Minibinder designs against the archaeal ribonuclease VapC

The surface of VapC that this 68-residue binder covers is mostly helical. Aromatic and aliphatic side chains lie beside a stretch rich in alanine, with charged residues around the edges. All structures and binding effects described here are computed estimates that only experiments could confirm.

Target sequence: MAEEKILVLDASVAVKWFNPEPLRDKALEIRESFVEGKIQLEAPSLLPYELGNALRYNPKFGIEEVEASVAAMEDLQLTLHEFRGALAHEAVETAYRLGITLYDAAYVALASLRGGVLYSADDELVRRASRENVLHLSEYES

Starting binder: MSRRQRRRRRKKQREKLKIMFDLLDLLPSDTPEENLEALQALEKSGGFGYFLRAAIEAFIRKIERLKQ

A model of the two together, with the target as the first chain:
Amino acid sequence: MAEEKILVLDASVAVKWFNPEPLRDKALEIRESFVEGKIQLEAPSLLPYELGNALRYNPKFGIEEVEASVAAMEDLQLTLHEFRGALAHEAVETAYRLGITLYDAAYVALASLRGGVLYSADDELVRRASRENVLHLSEYES
Amino acid sequence: MSRRQRRRRRKKQREKLKIMFDLLDLLPSDTPEENLEALQALEKSGGFGYFLRAAIEAFIRKIERLKQ
């Protein structure tokens, strides 16, 4: 009855909601599925920082556009997970196992702990996490 | 909260999210004056808080930059 899929959202996907980039169509499918209530979106609490920073250096985004985008992200009310407890422990183990940064490992670990999937447009992350609950954004089907 | 109240809340949230993303898809914009007028009309309807104010200020500032 409750068939809610948990997807972990990272900045490589979220940024495509705000800026034209390759695979924006797939990112918009995830956005639409979330808006329609077909999936749950979760992320480490790092996500808003990464999104804001990515837009900060986009020449089409001035201070007001970045502020509006970050405010919209807050209004989404995503389930954000703090770096502590089980997530912190799993993220550290994941970082060493996969040879990736702790920042990336937080997303991978969250997907494992929540029984969800991370769809990412970061080719290197997807390659290194090929045995994890991680798929490339191009593989998303709504 | 009743099942019917929960459905109404979810429907209202979905409508808000659709509007919010429609506004965000206007940023950045080549026609900021027209988009500003629409945003200000929407602000009068209420319900969007500081996100809508931030979006309005973005278009005002873009208009000012284009006049330089």

The binder's first helix lays L17, M20, F21 and L24 against the hydrophobic patch, while its third runs along the target's A72, A71, A68, E65 and E64. Each trial makes one or more swaps in the parent, the best design so far.

In trial 1, the predicted effect of A58V and K62H on binding is detrimental. The parent's A58 rests against target E64 and E65, and its K62 grazes E65. The variant has no reliable placement, so crowding by valine and loss of positive charge are only possible explanations.

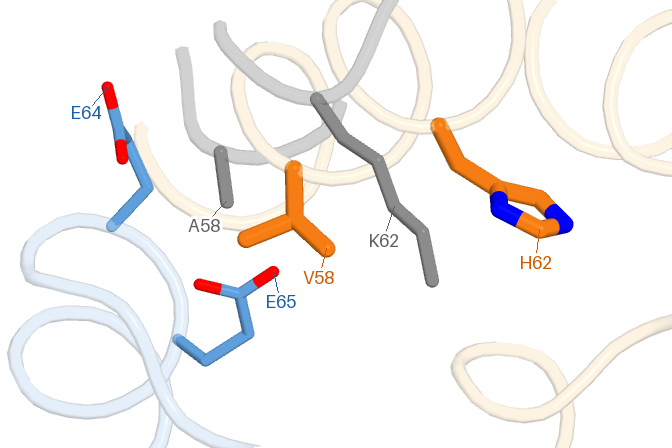
A58V and K62H near target E64 and E65, with old side chains gray, new ones orange and target residues blue. These views use one predicted model apiece and draw its polar contacts as dashes; the text counts only contacts that most of the models share.

In trial 2, the model says L27D weakens the interface. The leucine only brushes target E65 and A68, but an aspartate there may be repelled by the glutamate. The variant's position on the target is uncertain.

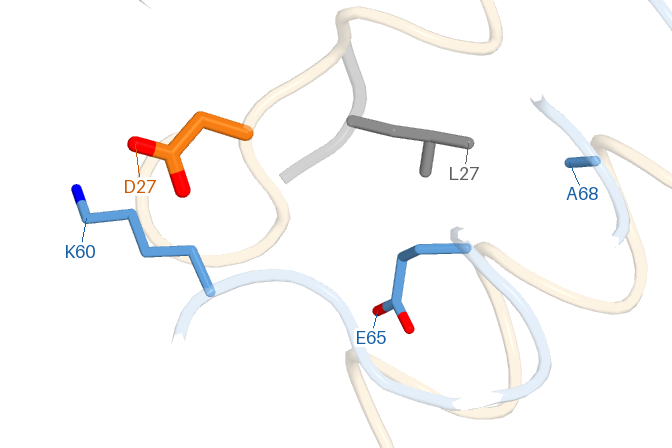
L27D, overlaid on the parent's pose, near target K60, E65 and A68.

With F21L, L42S and L66A in trial 3, the binder is expected to hold the target less firmly. No clear binding mode emerges. Leucine may underfill the space F21 occupies against target W17, R31, V35 and L76. Binder L42 and L66 make no lasting contact, though replacing them could loosen the fold.

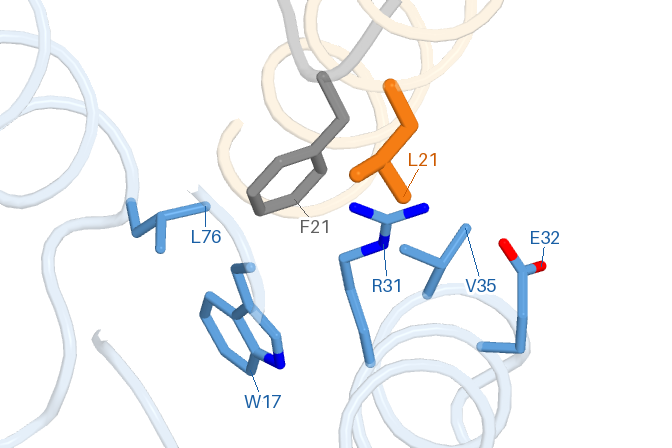
F21L among target W17, R31, E32, V35 and L76.

In trial 4, F21E and L24M are predicted to disfavor binding. Glutamate brings a charge to a largely hydrophobic site, and methionine replaces the leucine lying on target F18 and A72. Burying the charge seems the likelier problem, but the swaps come together and the model cannot place the variant with confidence.

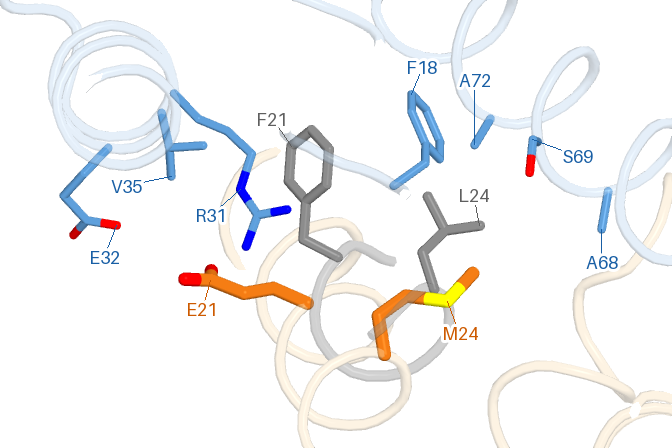
F21E and L24M, overlaid on the parent's pose, near target F18, R31, V35 and A72.

Introducing F48M in trial 5 leaves predicted affinity about the same. Neither side chain at this binder loop position engages the target consistently. Binder R61 stops packing against target E64 at no evident cost, and the parent stays.

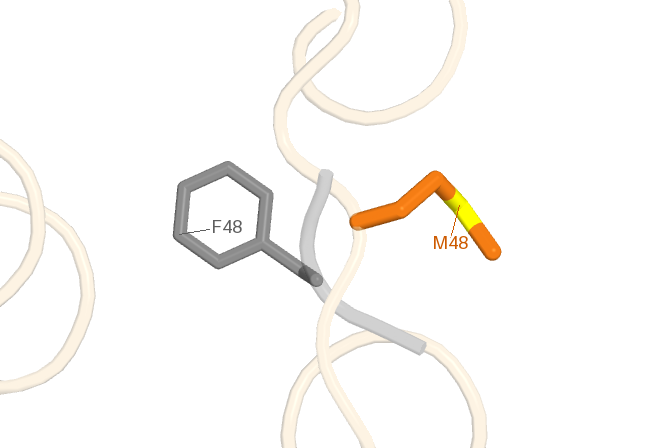
F48M, with no target residue close enough to draw.

In trial 6, the computed effect of L24K, F48Y and K62L is unfavorable, with no dependable pose. Lysine replaces the leucine covering target F18 and A72, while a positive charge disappears near target E65. Either could matter more than position 48, which has no regular contact in the parent.

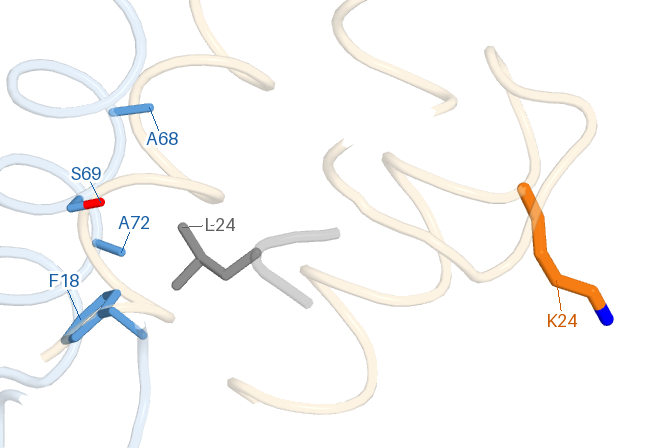
L24K, overlaid on the parent's pose, near target F18, A68, S69 and A72.

In trial 7, the model says F51P greatly strengthens the interface. The phenylalanine lies on target A71 and A72, whereas proline hardly reaches A71, and the binder shifts. Its L52 now meets target A68 and A71, and its L27 meets S69. Lost are the salt bridge from binder D25 to target R24 and the packing of binder Y50 on A71 and A58 on E64. Proline often suits the start of a helix, and removing the bulky ring may let this one seat better. The variant becomes the parent.

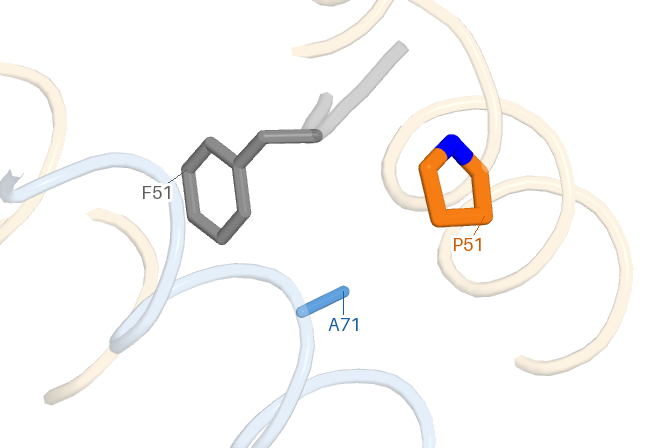
F51P beside target A71, with the earlier binder overlaid on the variant's pose.

With R9N in trial 8, the binder is predicted to hold the target less firmly. Neither residue makes a persistent contact, so the interface does not explain the result.

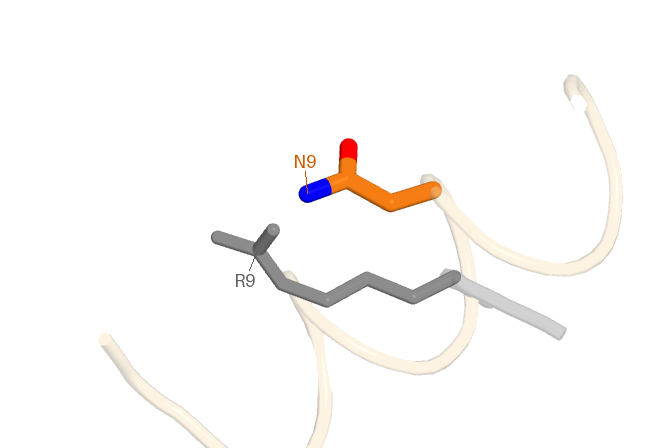
R9N, with no target residue near enough to show.

In trial 9, L52F and F59H disfavor binding in the model. Phenylalanine covers the same target A68, A71 and A72 as leucine, while histidine trades packing on E64 and E65 for a hydrogen bond to E65. The pose moves. Binder Q13 gains a hydrogen bond to the target's D75 backbone, D25 regains its salt bridge to R24, and L17 slides from F34 to L76. However, binder M20 leaves target L76 and F21 leaves W17. The new polar contacts may not make up for that lost packing.

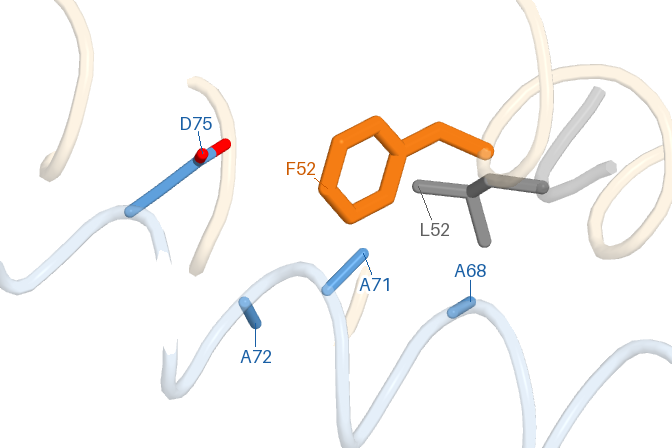
L52F near target A68, A71, A72 and D75, with the parent overlaid on the variant's pose.

Introducing R9N, L17R and F59Y in trial 10 increases predicted affinity. Binder R17 keeps leucine's packing on target F34 and V35, reaches L76 and hydrogen bonds to the F34 backbone. Arginine can do both jobs because its polar tip sits on a long hydrocarbon stem. Y59 lies on target E64 and E65 as phenylalanine does, and N9 remains out of contact. Binder P28 picks up target K60, while L27 loses S69 and L52 loses A68. Since R9N alone does worse, the gain probably comes from one or both of the other swaps. All three carry forward.

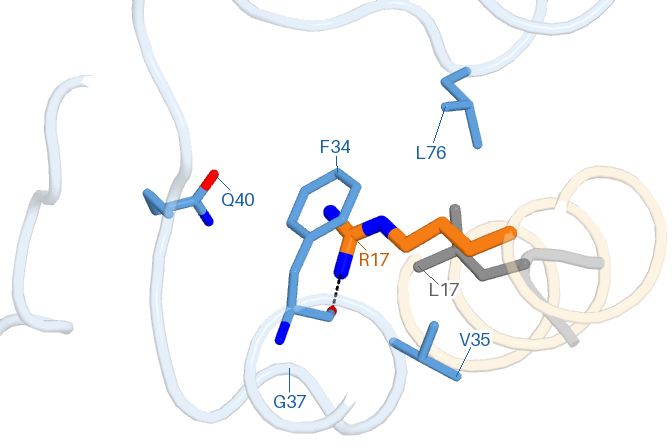
L17R among target F34, V35, G37, Q40 and L76.

In trial 11, the modelled effect of P28S and T31K is favorable. Binder P28 touches target K60 and F61, whereas serine nestles against F18 and F61. Binder position 31 has no stable contact either way. A small residue fitting beside both rings is a plausible reason, though P28S is not tested alone. Both swaps join the parent.

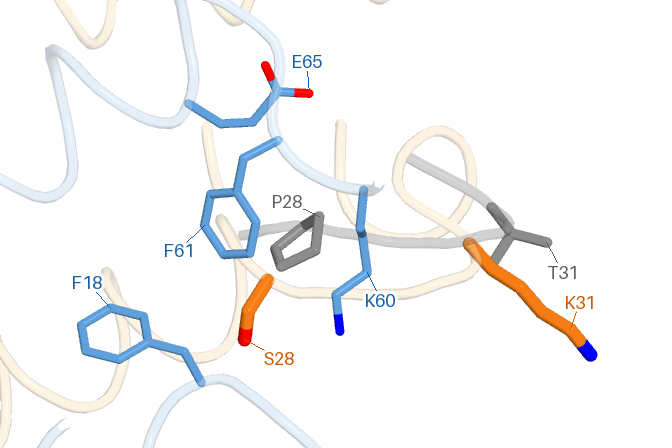
P28S and T31K, with target F18, K60, F61 and E65.

In trial 12, the model says R4A and R7K leave the interface about as strong. Both positions lie early in the first helix, without sustained target contact before or after. The swaps are not kept.

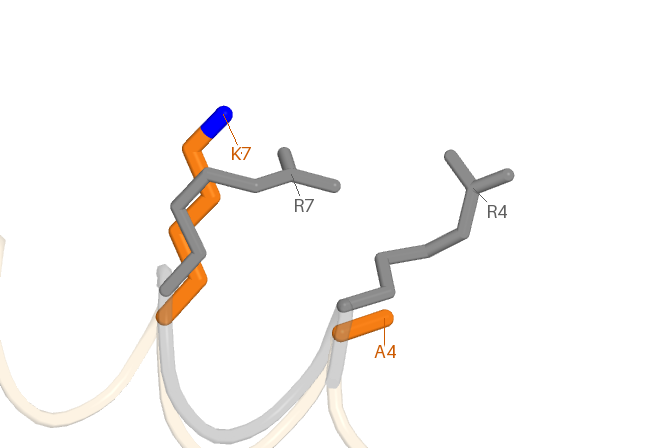
R4A and R7K, with no target residue close enough to draw.

With R14F in trial 13, the binder is expected to hold the target about as firmly. Arginine lies against target V35 and E36, and phenylalanine against E36 and G37. This edge position seems to accept either, and R14 stays.

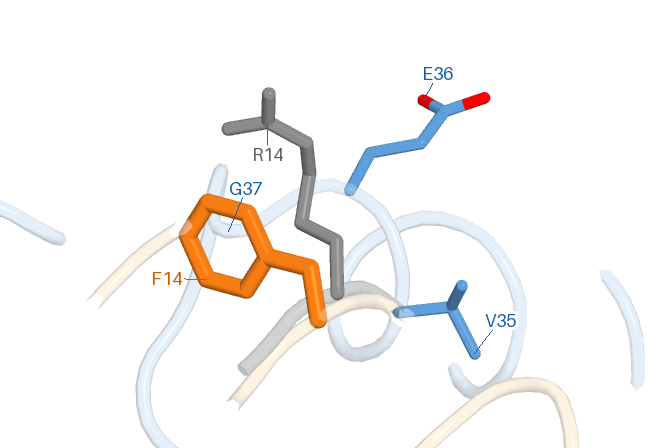
R14F beside target V35, E36 and G37.

In trial 14, F21L, S28T and K62A strongly disfavor predicted binding, and no trustworthy pose remains. In the parent, F21 sits against target W17, R31, F34, V35 and L76, S28 adjoins F18 and F61, and K62 forms salt bridges with E64 and E65. A smaller anchor, a branched residue in a snug spot and a missing charge could each contribute.

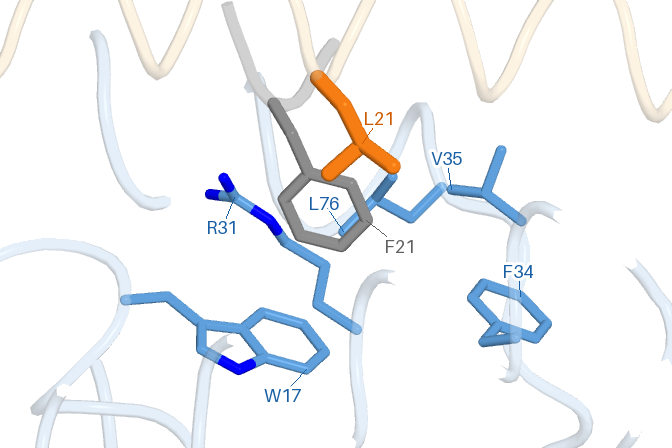
F21L with target W17, R31, F34, V35 and L76.

Introducing R6K in trial 15 leaves computed affinity essentially unchanged. The swap preserves charge at a position with no steady hold on the target, and the parent stands.

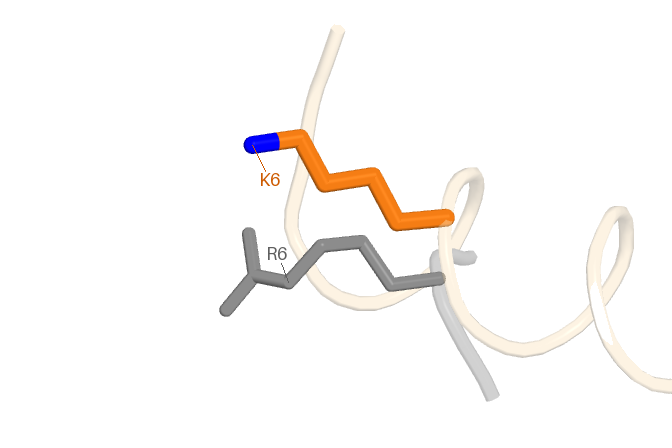
R6K, with no target residue near enough to show.

In trial 16, the predicted effect of R17I, F21L and Y59M is severely detrimental, leaving the pose unresolved. Isoleucine cannot supply arginine's hydrogen bond to the target's F34 backbone, and methionine removes the ring over target E64 and E65. F21L again appears in a variant that does worse, which suggests that its site prefers phenylalanine, although the swap is never isolated.

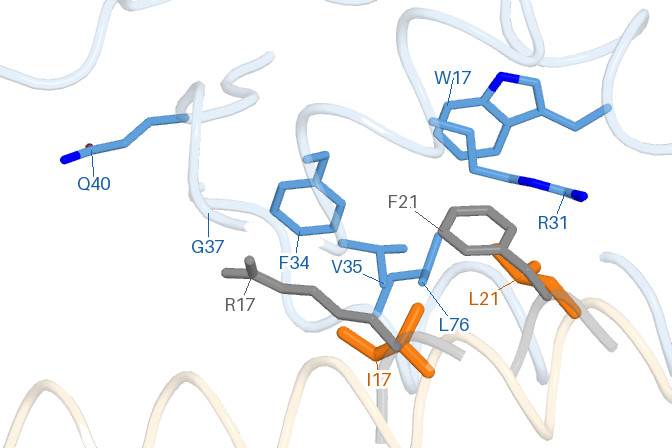
F21L and R17I near target W17, R31, F34, V35 and L76.

In trial 17, the model says D30E and K62R weaken the interface. Binder D30 forms a salt bridge with target K60, but the longer glutamate only skims K60 and P20. Arginine retains lysine's packing on target E64 and its salt bridges to E64 and E65, so the lost K60 pairing is the more likely cause.

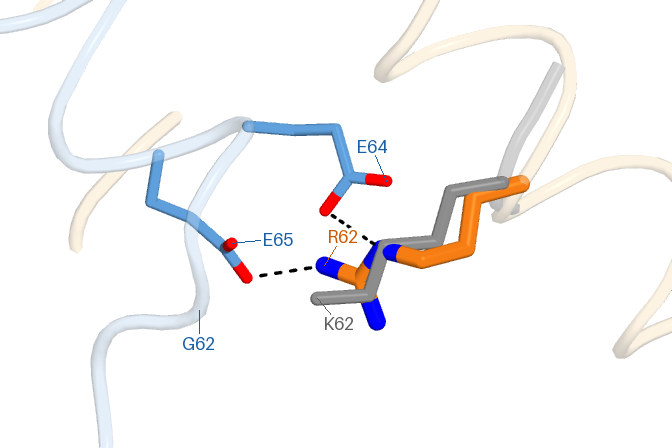
K62R beside target G62, E64 and E65.

With K18Q and L27I in trial 18, the binder's predicted hold is about as firm. Glutamine rests on target V35, which lysine scarcely touches, and isoleucine adds target E65 to leucine's contact with A68. The extra contact brings no clear gain, and neither swap is kept.

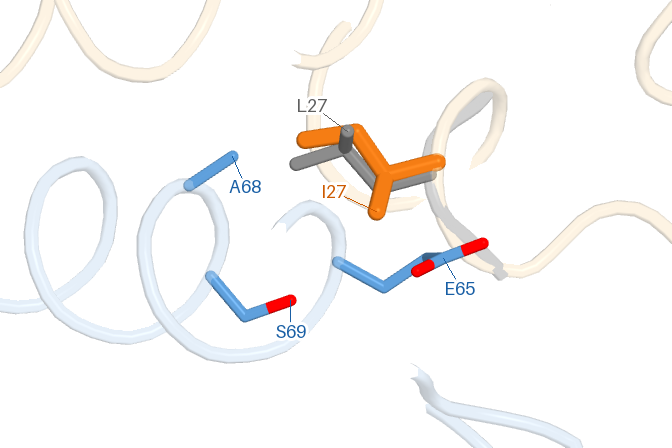
L27I near target E65, A68 and S69.

The best design overall comes from trial 11 and carries R9N, L17R, P28S, T31K, F51P and F59Y. It is predicted to bind far better than the starting design, with a confidently modelled interface.

Final binder: MSRRQRRRNRKKQREKRKIMFDLLDLLSSDKPEENLEALQALEKSGGFGYPLRAAIEAYIRKIERLKQ

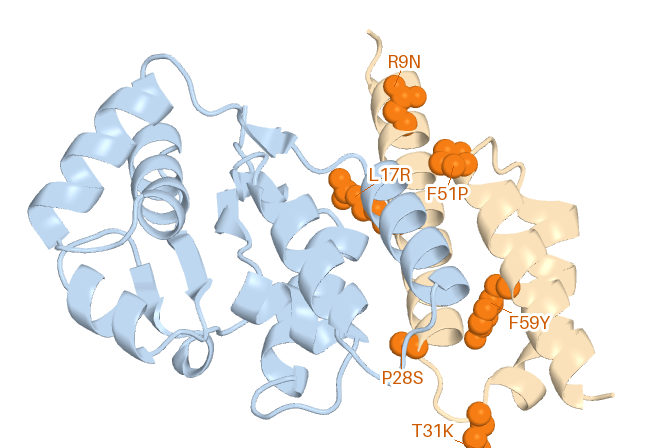
The final complex, with the target pale blue, the binder pale orange and side chains that differ from the start as orange spheres.

The predictions favor a hydrophobic center on the binder's first helix: F21 against target W17, R31, F34, V35 and L76, M20 on A72 and L76, and L24 on F18, S69, A72 and M73. Flanking these are a long, polar-tipped R17 reaching the target's F34 backbone and a small S28 beside target F18 and F61. On the third helix, they favor proline at 51, leucine at 52 over the target's alanines, and an aromatic Y59 on target E64 and E65.

Around the rim, the preferred design pairs binder D25 with target R31, D30 with K60, and K62 with E64 and E65, while binder K16 hydrogen bonds to the D75 backbone. Binder positions 4, 6, 7, 14 and 18 tolerate the swaps tried. The predictions argue against aspartate at 27 and phenylalanine at 51. More tentatively, since the evidence comes from combined swaps, they argue against shrinking F21, placing a charge at 21 or 24, lengthening D30 or removing the positive charge at 62.